# Mutating a minibinder against a ferrichrome synthetase carrier domain

The target was the carrier domain of the hydroxamate-type ferrichrome siderophore peptide synthetase from Schizosaccharomyces pombe.

Target sequence: NQSELLVANVLHEICEKRFNSVVSISRFSSIFDLGLDSLDIVYFVRKIRSLGFEANPSIVLTSKVVFKIAESLILLK

Starting binder sequence: NKPFKGVRMNARARKEFIRLLQIVQDANGEVVQSEAELEKYSDSELGEQVDKALAKLKKTDKQIYDFALGTIKQIVAASQ

The two are predicted to dock like this:
Amino acid sequence: NQSELLVANVLHEICEKRFNSVVSISRFSSIFDLGLDSLDIVYFVRKIRSLGFEANPSIVLTSKVVFKIAESLILLK
Amino acid sequence: NKPFKGVRMNARARKEFIRLLQIVQDANGEVVQSEAELEKYSDSELGEQVDKALAKLKKTDKQIYDFALGTIKQIVAASQ
């Protein structure tokens, strides 16, 4: 649950930066349905790693949806 | 190796190169240059900066490097 909130918050930040708009992101939101591209995925992975989790672009591409991405994260601390 | 030095860029490709450069500068722990600052570079200068930044990223984060390189190559191919 905390991992889901973290993922949603990072995606919210990216969407605000990319689209200059407030977006509602739930545990069921998909990164591709949000209109994000490959470079947004790189930024997302970088941000998630900076928060102390193991992540790579492959995991994001296969999981796609907030709750699945959150399930795949492994805290490195 | 300098695959993007001298690459010709239309306006969309320039925007994507600038965006990629900013993302890679951040990933390398460097000061991220503003879009306004980077818009002043020539196409050749942007390509060279991207080549340099990717070379550094390759040494420090191969997974992100491979993904970023694949992405920018697709952007270049689509602009042909």

All structures and changes in binding described here were computed predictions, not measurements.

## Step 1: E16L

Binder Glu16, in helix 1, sat near the like charge of target Asp37. As long as E16L was included, the binder was predicted to track the starting design closely. Leucine removed the charge pairing and rested against target Leu39, so the repulsion had probably cost little. The mutation was not kept.

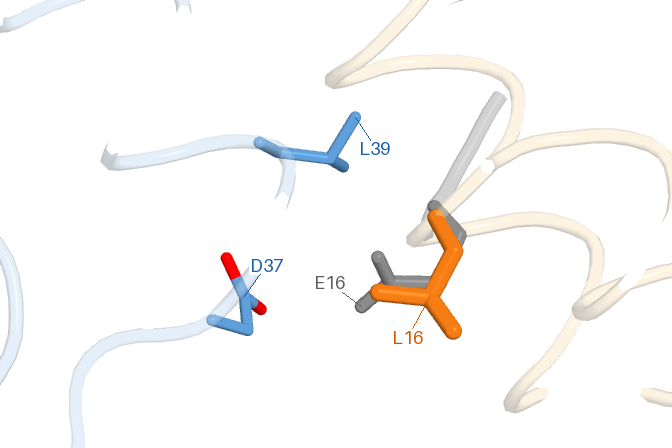
E16L beside target Asp37 and Leu39, with the old side chain in gray, the new one in orange and target residues in blue. Here and below, any dashes link polar atoms that lie close in one sampled model; only those that persist from model to model count as bonds in the text.

## Step 2: I23F

Binder Ile23, also in helix 1, lay against target Leu39 and Val42. If I23F were made, the prediction indicated, binding would be compromised. The variant could not be placed reliably on the target. An aromatic ring may have been too bulky for this space, and isoleucine stayed.

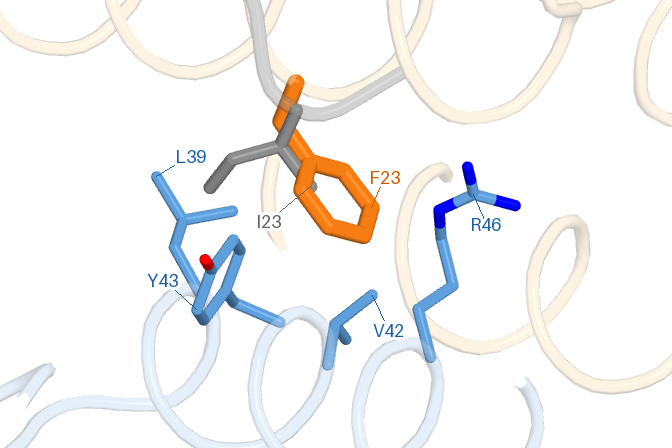
I23F with target Leu39, Val42, Tyr43 and Arg46.

## Step 3: L20Y

Leu20 in the binder's first helix touched target Leu39. With L20Y, the modelled hold on the target was essentially unchanged. Tyrosine kept that contact, and binder Ala27 gained a backbone hydrogen bond to target Arg46. The site apparently had room for a ring but gained nothing from it, so the mutation was set aside.

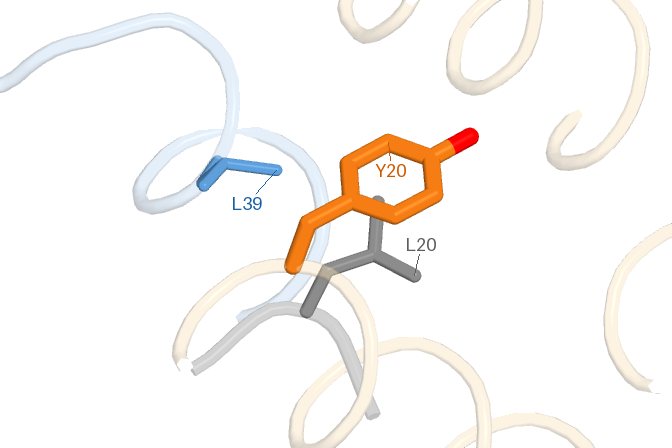
L20Y next to target Leu39.

## Step 4: D61K

Asp61, in a binder loop, formed a salt bridge with target Arg49. As long as it carried D61K, the binder was expected to underperform the best design so far. No dependable pose emerged, but the charge reversal probably turned an attraction to the arginine into a repulsion. Aspartate was retained.

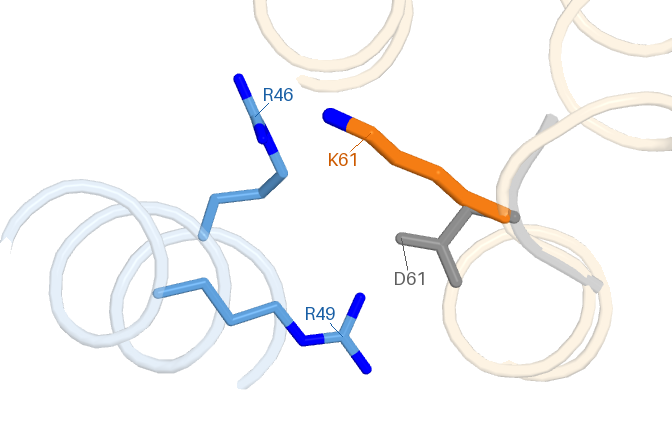
D61K laid onto the earlier design's pose, with target Arg46 and Arg49.

## Step 5: F67S

Binder Phe67, in helix 4, nestled among target Ser38, Ile41, Val42, Pro57 and Leu61. If F67S were made, predicted binding would be largely untouched. Serine reached only Pro57 of that patch, and the contacts did not explain why losing so much packing cost so little. Phenylalanine remained.

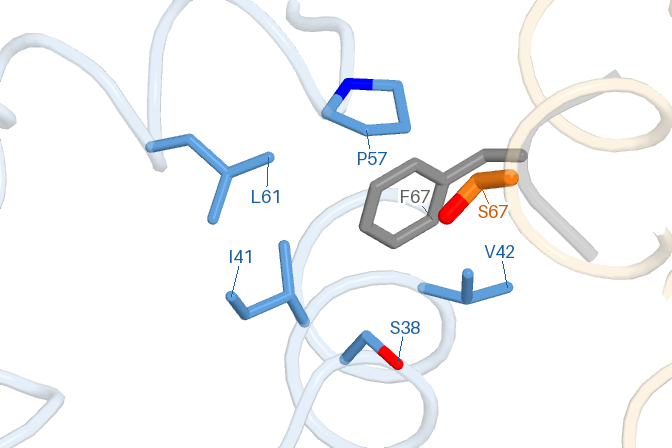
F67S among target Ser38, Ile41, Val42, Pro57 and Leu61.

## Step 6: S34T

Binder Ser34 lay in a loop and made no lasting contact with the target. With S34T, the computed hold stayed about the same. Threonine found no steady partner either, so its extra methyl group presumably had nothing to act on. It was not carried forward.

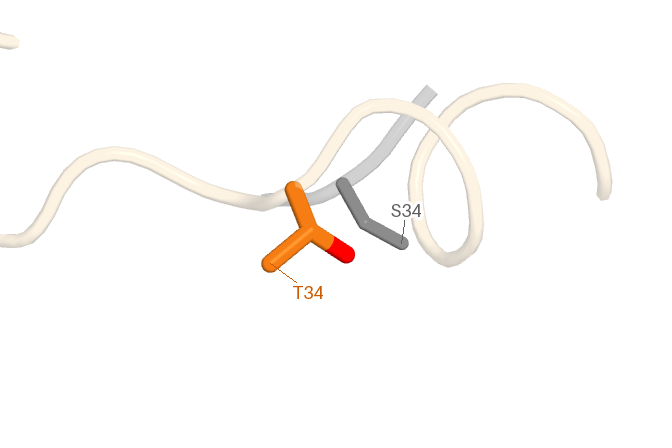
S34T, with no target residue near enough to be drawn.

## Step 7: D61T

This mutation put a neutral residue in place of binder Asp61, the salt-bridge partner of target Arg49. As long as D61T was present, the binder was predicted to fall behind the best design so far, and its placement was uncertain. Because threonine and lysine both hurt, losing the negative charge was probably damaging in itself. Aspartate stayed.

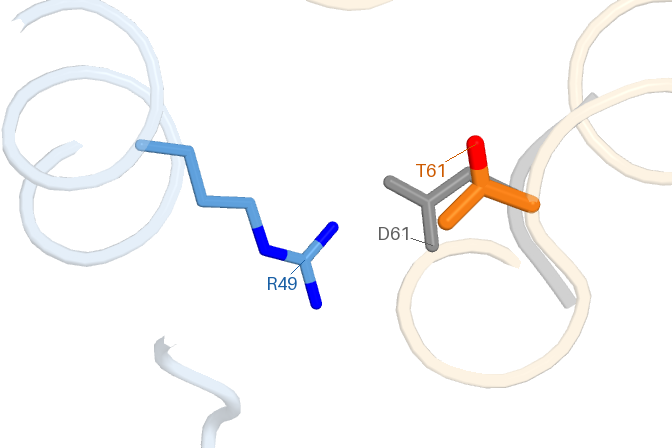
D61T laid onto the earlier design's pose, with target Arg49.

## Step 8: I23E

Here an acid replaced binder Ile23, which contacted target Leu39 and Val42. If I23E were made, modelled binding would scarcely move. Glutamate only grazed target Leu39 and Tyr43. Its flexible chain may have avoided the crowding suspected for phenylalanine, and isoleucine's packing seemed to be worth little. The mutation was dropped.

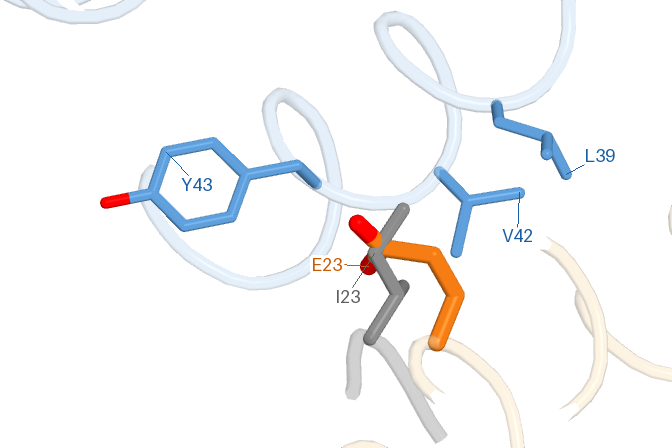
I23E with target Leu39, Val42 and Tyr43.

## Step 9: Q63Y

Gln63 in binder helix 4 hydrogen-bonded to target Arg49 and leaned on target Asn56. With Q63Y, the predicted hold was much as before. Tyrosine made no persistent contact, and binder Asp26 lost its backbone hydrogen bond to target Arg46, suggesting that these interactions contributed little. Glutamine was kept.

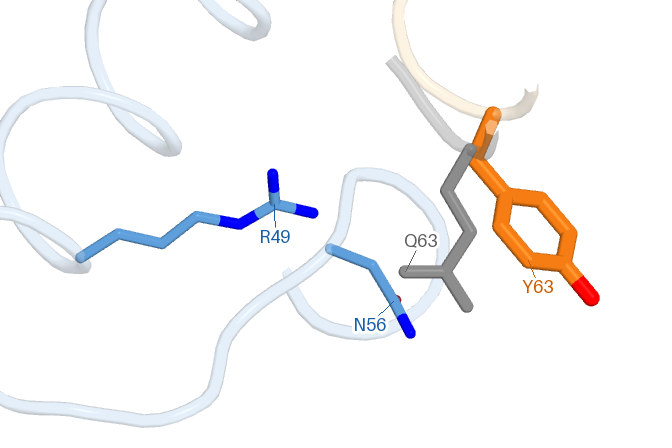
Q63Y near target Arg49 and Asn56.

## Step 10: I64Y

Binder Ile64, in helix 4, fitted against target Val42, Val45, Arg49 and Pro57. As long as I64Y was included, the binder was expected to bind less well than the best design so far. No trustworthy pose was found. This largely nonpolar patch probably could not accommodate a long ring with a polar tip, and the mutation was discarded.

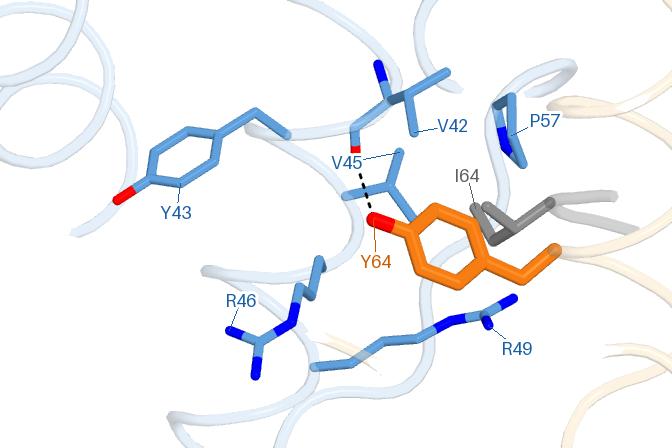
I64Y with target Val42, Tyr43, Val45, Arg46, Arg49 and Pro57.

## Step 11: L20A

This mutation trimmed binder Leu20, a neighbor of target Leu39, to a methyl group. If L20A were made, binding would be improved, according to the prediction. Alanine still touched Leu39, and binder Ala27 gained a backbone hydrogen bond to target Arg46. L20Y had produced that bond without benefit, so the likelier cause was a small side chain letting the helix settle more comfortably. L20A was carried forward.

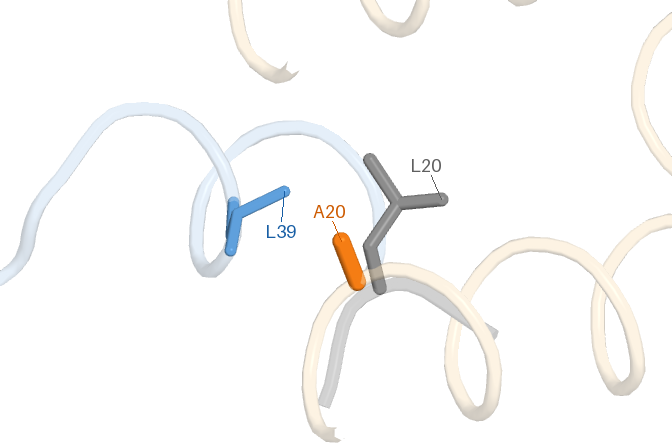
L20A next to target Leu39.

## Step 12: I23T

In the design carrying L20A, binder Ile23 still met target Leu39 and Val42. With I23T, the modelled hold on the target tightened. Threonine preserved both contacts, and binder Asp26 gained a salt bridge to target Arg46. A shorter branched side chain may have kept the packing while easing that charged pair together. I23T joined L20A in the best design so far.

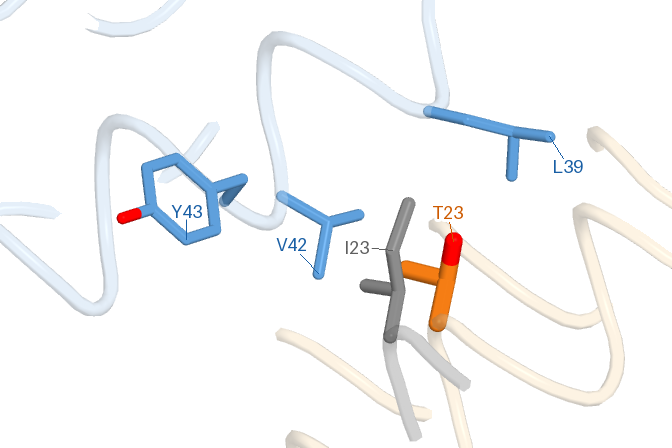
I23T with target Leu39, Val42 and Tyr43.

## Step 13: A68L

Ala68 in binder helix 4 had no consistent contact with the target. As long as A68L was included, the binder was predicted to outbind the best design so far. Leucine reached target Val42, probably covering nonpolar surface that alanine was too short to reach. A68L was kept alongside L20A and I23T.

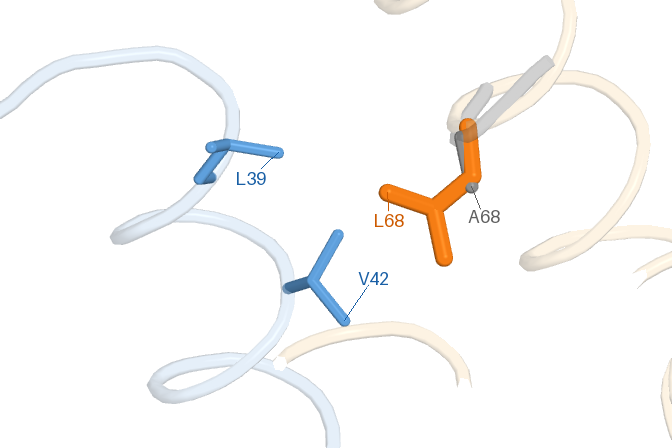
A68L with target Leu39 and Val42.

## Step 14: T23V

Binder Thr23 rested on target Leu39 and Val42, and valine exchanged its hydroxyl for a methyl group. If T23V were made, computed binding would be about the same. Valine touched the same residues, which suggested that size and shape mattered more than the hydroxyl. Threonine stayed.

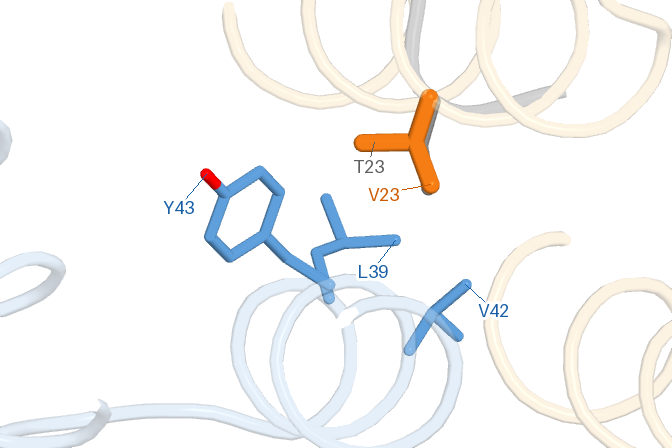
T23V with target Leu39, Val42 and Tyr43.

## Step 15: A27S

By this stage, Ala27 in binder helix 1 only brushed target Arg46. With A27S, the predicted hold hardly changed. Serine made glancing contact with target Val42 and Arg46, probably too light for its hydroxyl to matter. The mutation was not adopted.

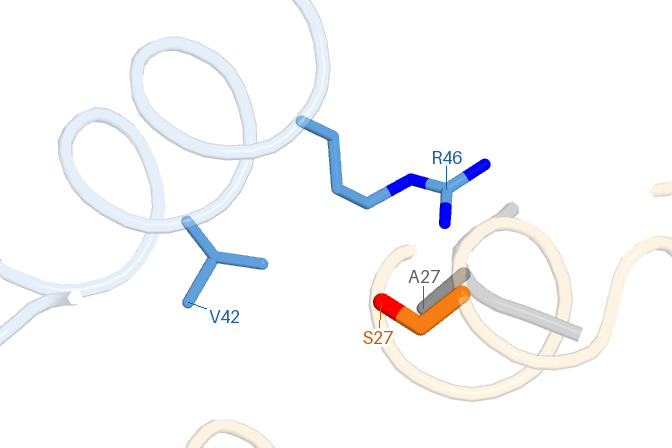
A27S near target Val42 and Arg46.

## Step 16: Q63V

Binder Gln63 still hydrogen-bonded to target Arg49 and lay against target Asn56. As long as it carried Q63V, the binder was expected to keep pace with the best design so far. Valine merely skimmed target Arg49, Asn56 and Pro57. As with tyrosine, the hydrogen bond seemed dispensable, but the swap offered no gain and glutamine remained.

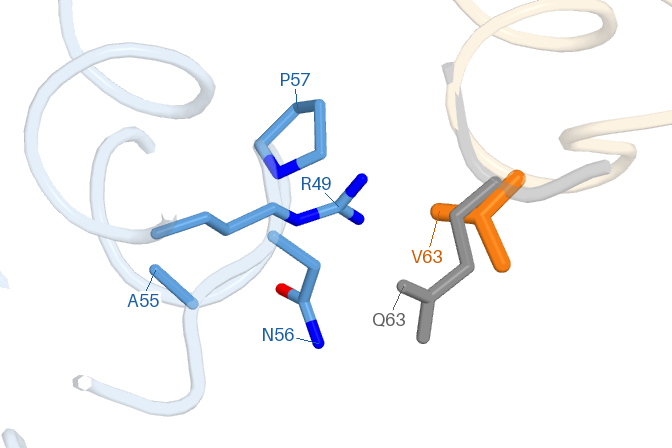
Q63V with target Arg49, Ala55, Asn56 and Pro57.

## Step 17: I64W

Binder Ile64 now sat against target Val45, Arg49 and Pro57. If I64W were made, predicted binding would be severely compromised. The variant had no reliable bound arrangement. Together with the tyrosine result, this suggested a site too confined for large aromatic rings, and the mutation was rejected.

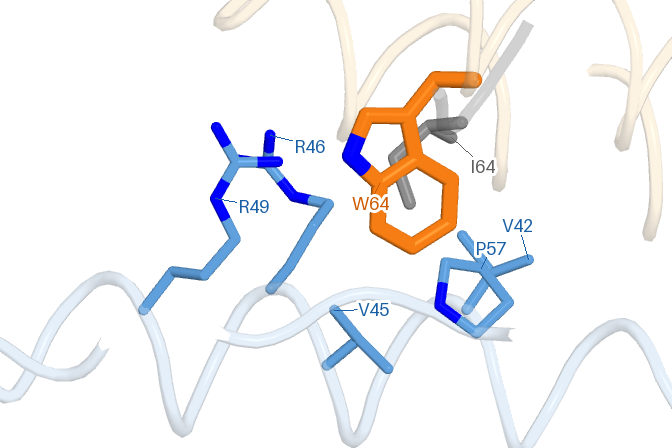
I64W with target Val42, Val45, Arg46, Arg49 and Pro57.

## Final design: L20A + I23T + A68L

The best design overall carried L20A + I23T + A68L. It was predicted to bind far better than the starting design, and its interface was modelled with confidence.

Final binder sequence: NKPFKGVRMNARARKEFIRALQTVQDANGEVVQSEAELEKYSDSELGEQVDKALAKLKKTDKQIYDFLLGTIKQIVAASQ

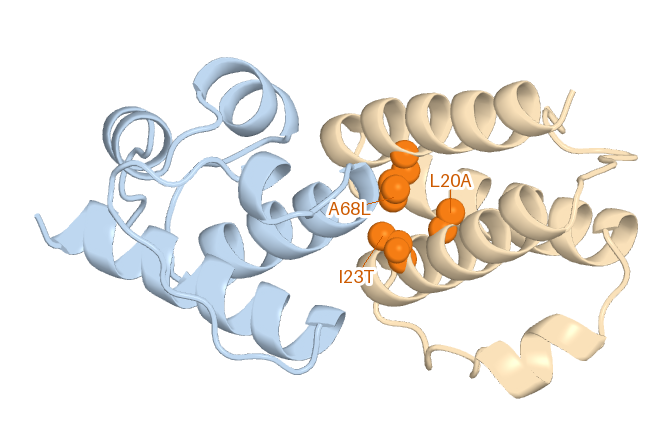
The final complex, with the target in pale blue, the binder in pale orange and the side chains changed by L20A + I23T + A68L as orange spheres.

## What this target wants from a binder

The predictions favored closely fitted side chains along the target helix bearing Leu39, Val42 and Val45. On binder helix 1, that meant a small residue at position 20 and a short branched one, threonine or valine, at 23. On helix 4, it meant isoleucine at 64 and a leucine at 68 long enough to reach target Val42. Binder Phe67 and Thr71 extended the packing, although serine was tolerated at 67 and position 71 was never varied.

Around this core, the favored design paired opposite charges. An acid at binder position 61, facing target Arg49, had the clearest support. Binder Asp26 also paired with target Arg46, and binder Arg19 with target Asp37 and Asp40, though neither binder residue was tested by mutation.

The substitutions tried at binder positions 16, 27, 34 and 63 made little predicted difference. The predictions argued for avoiding bulky aromatic rings at 23 and 64, and any loss or reversal of the negative charge at 61.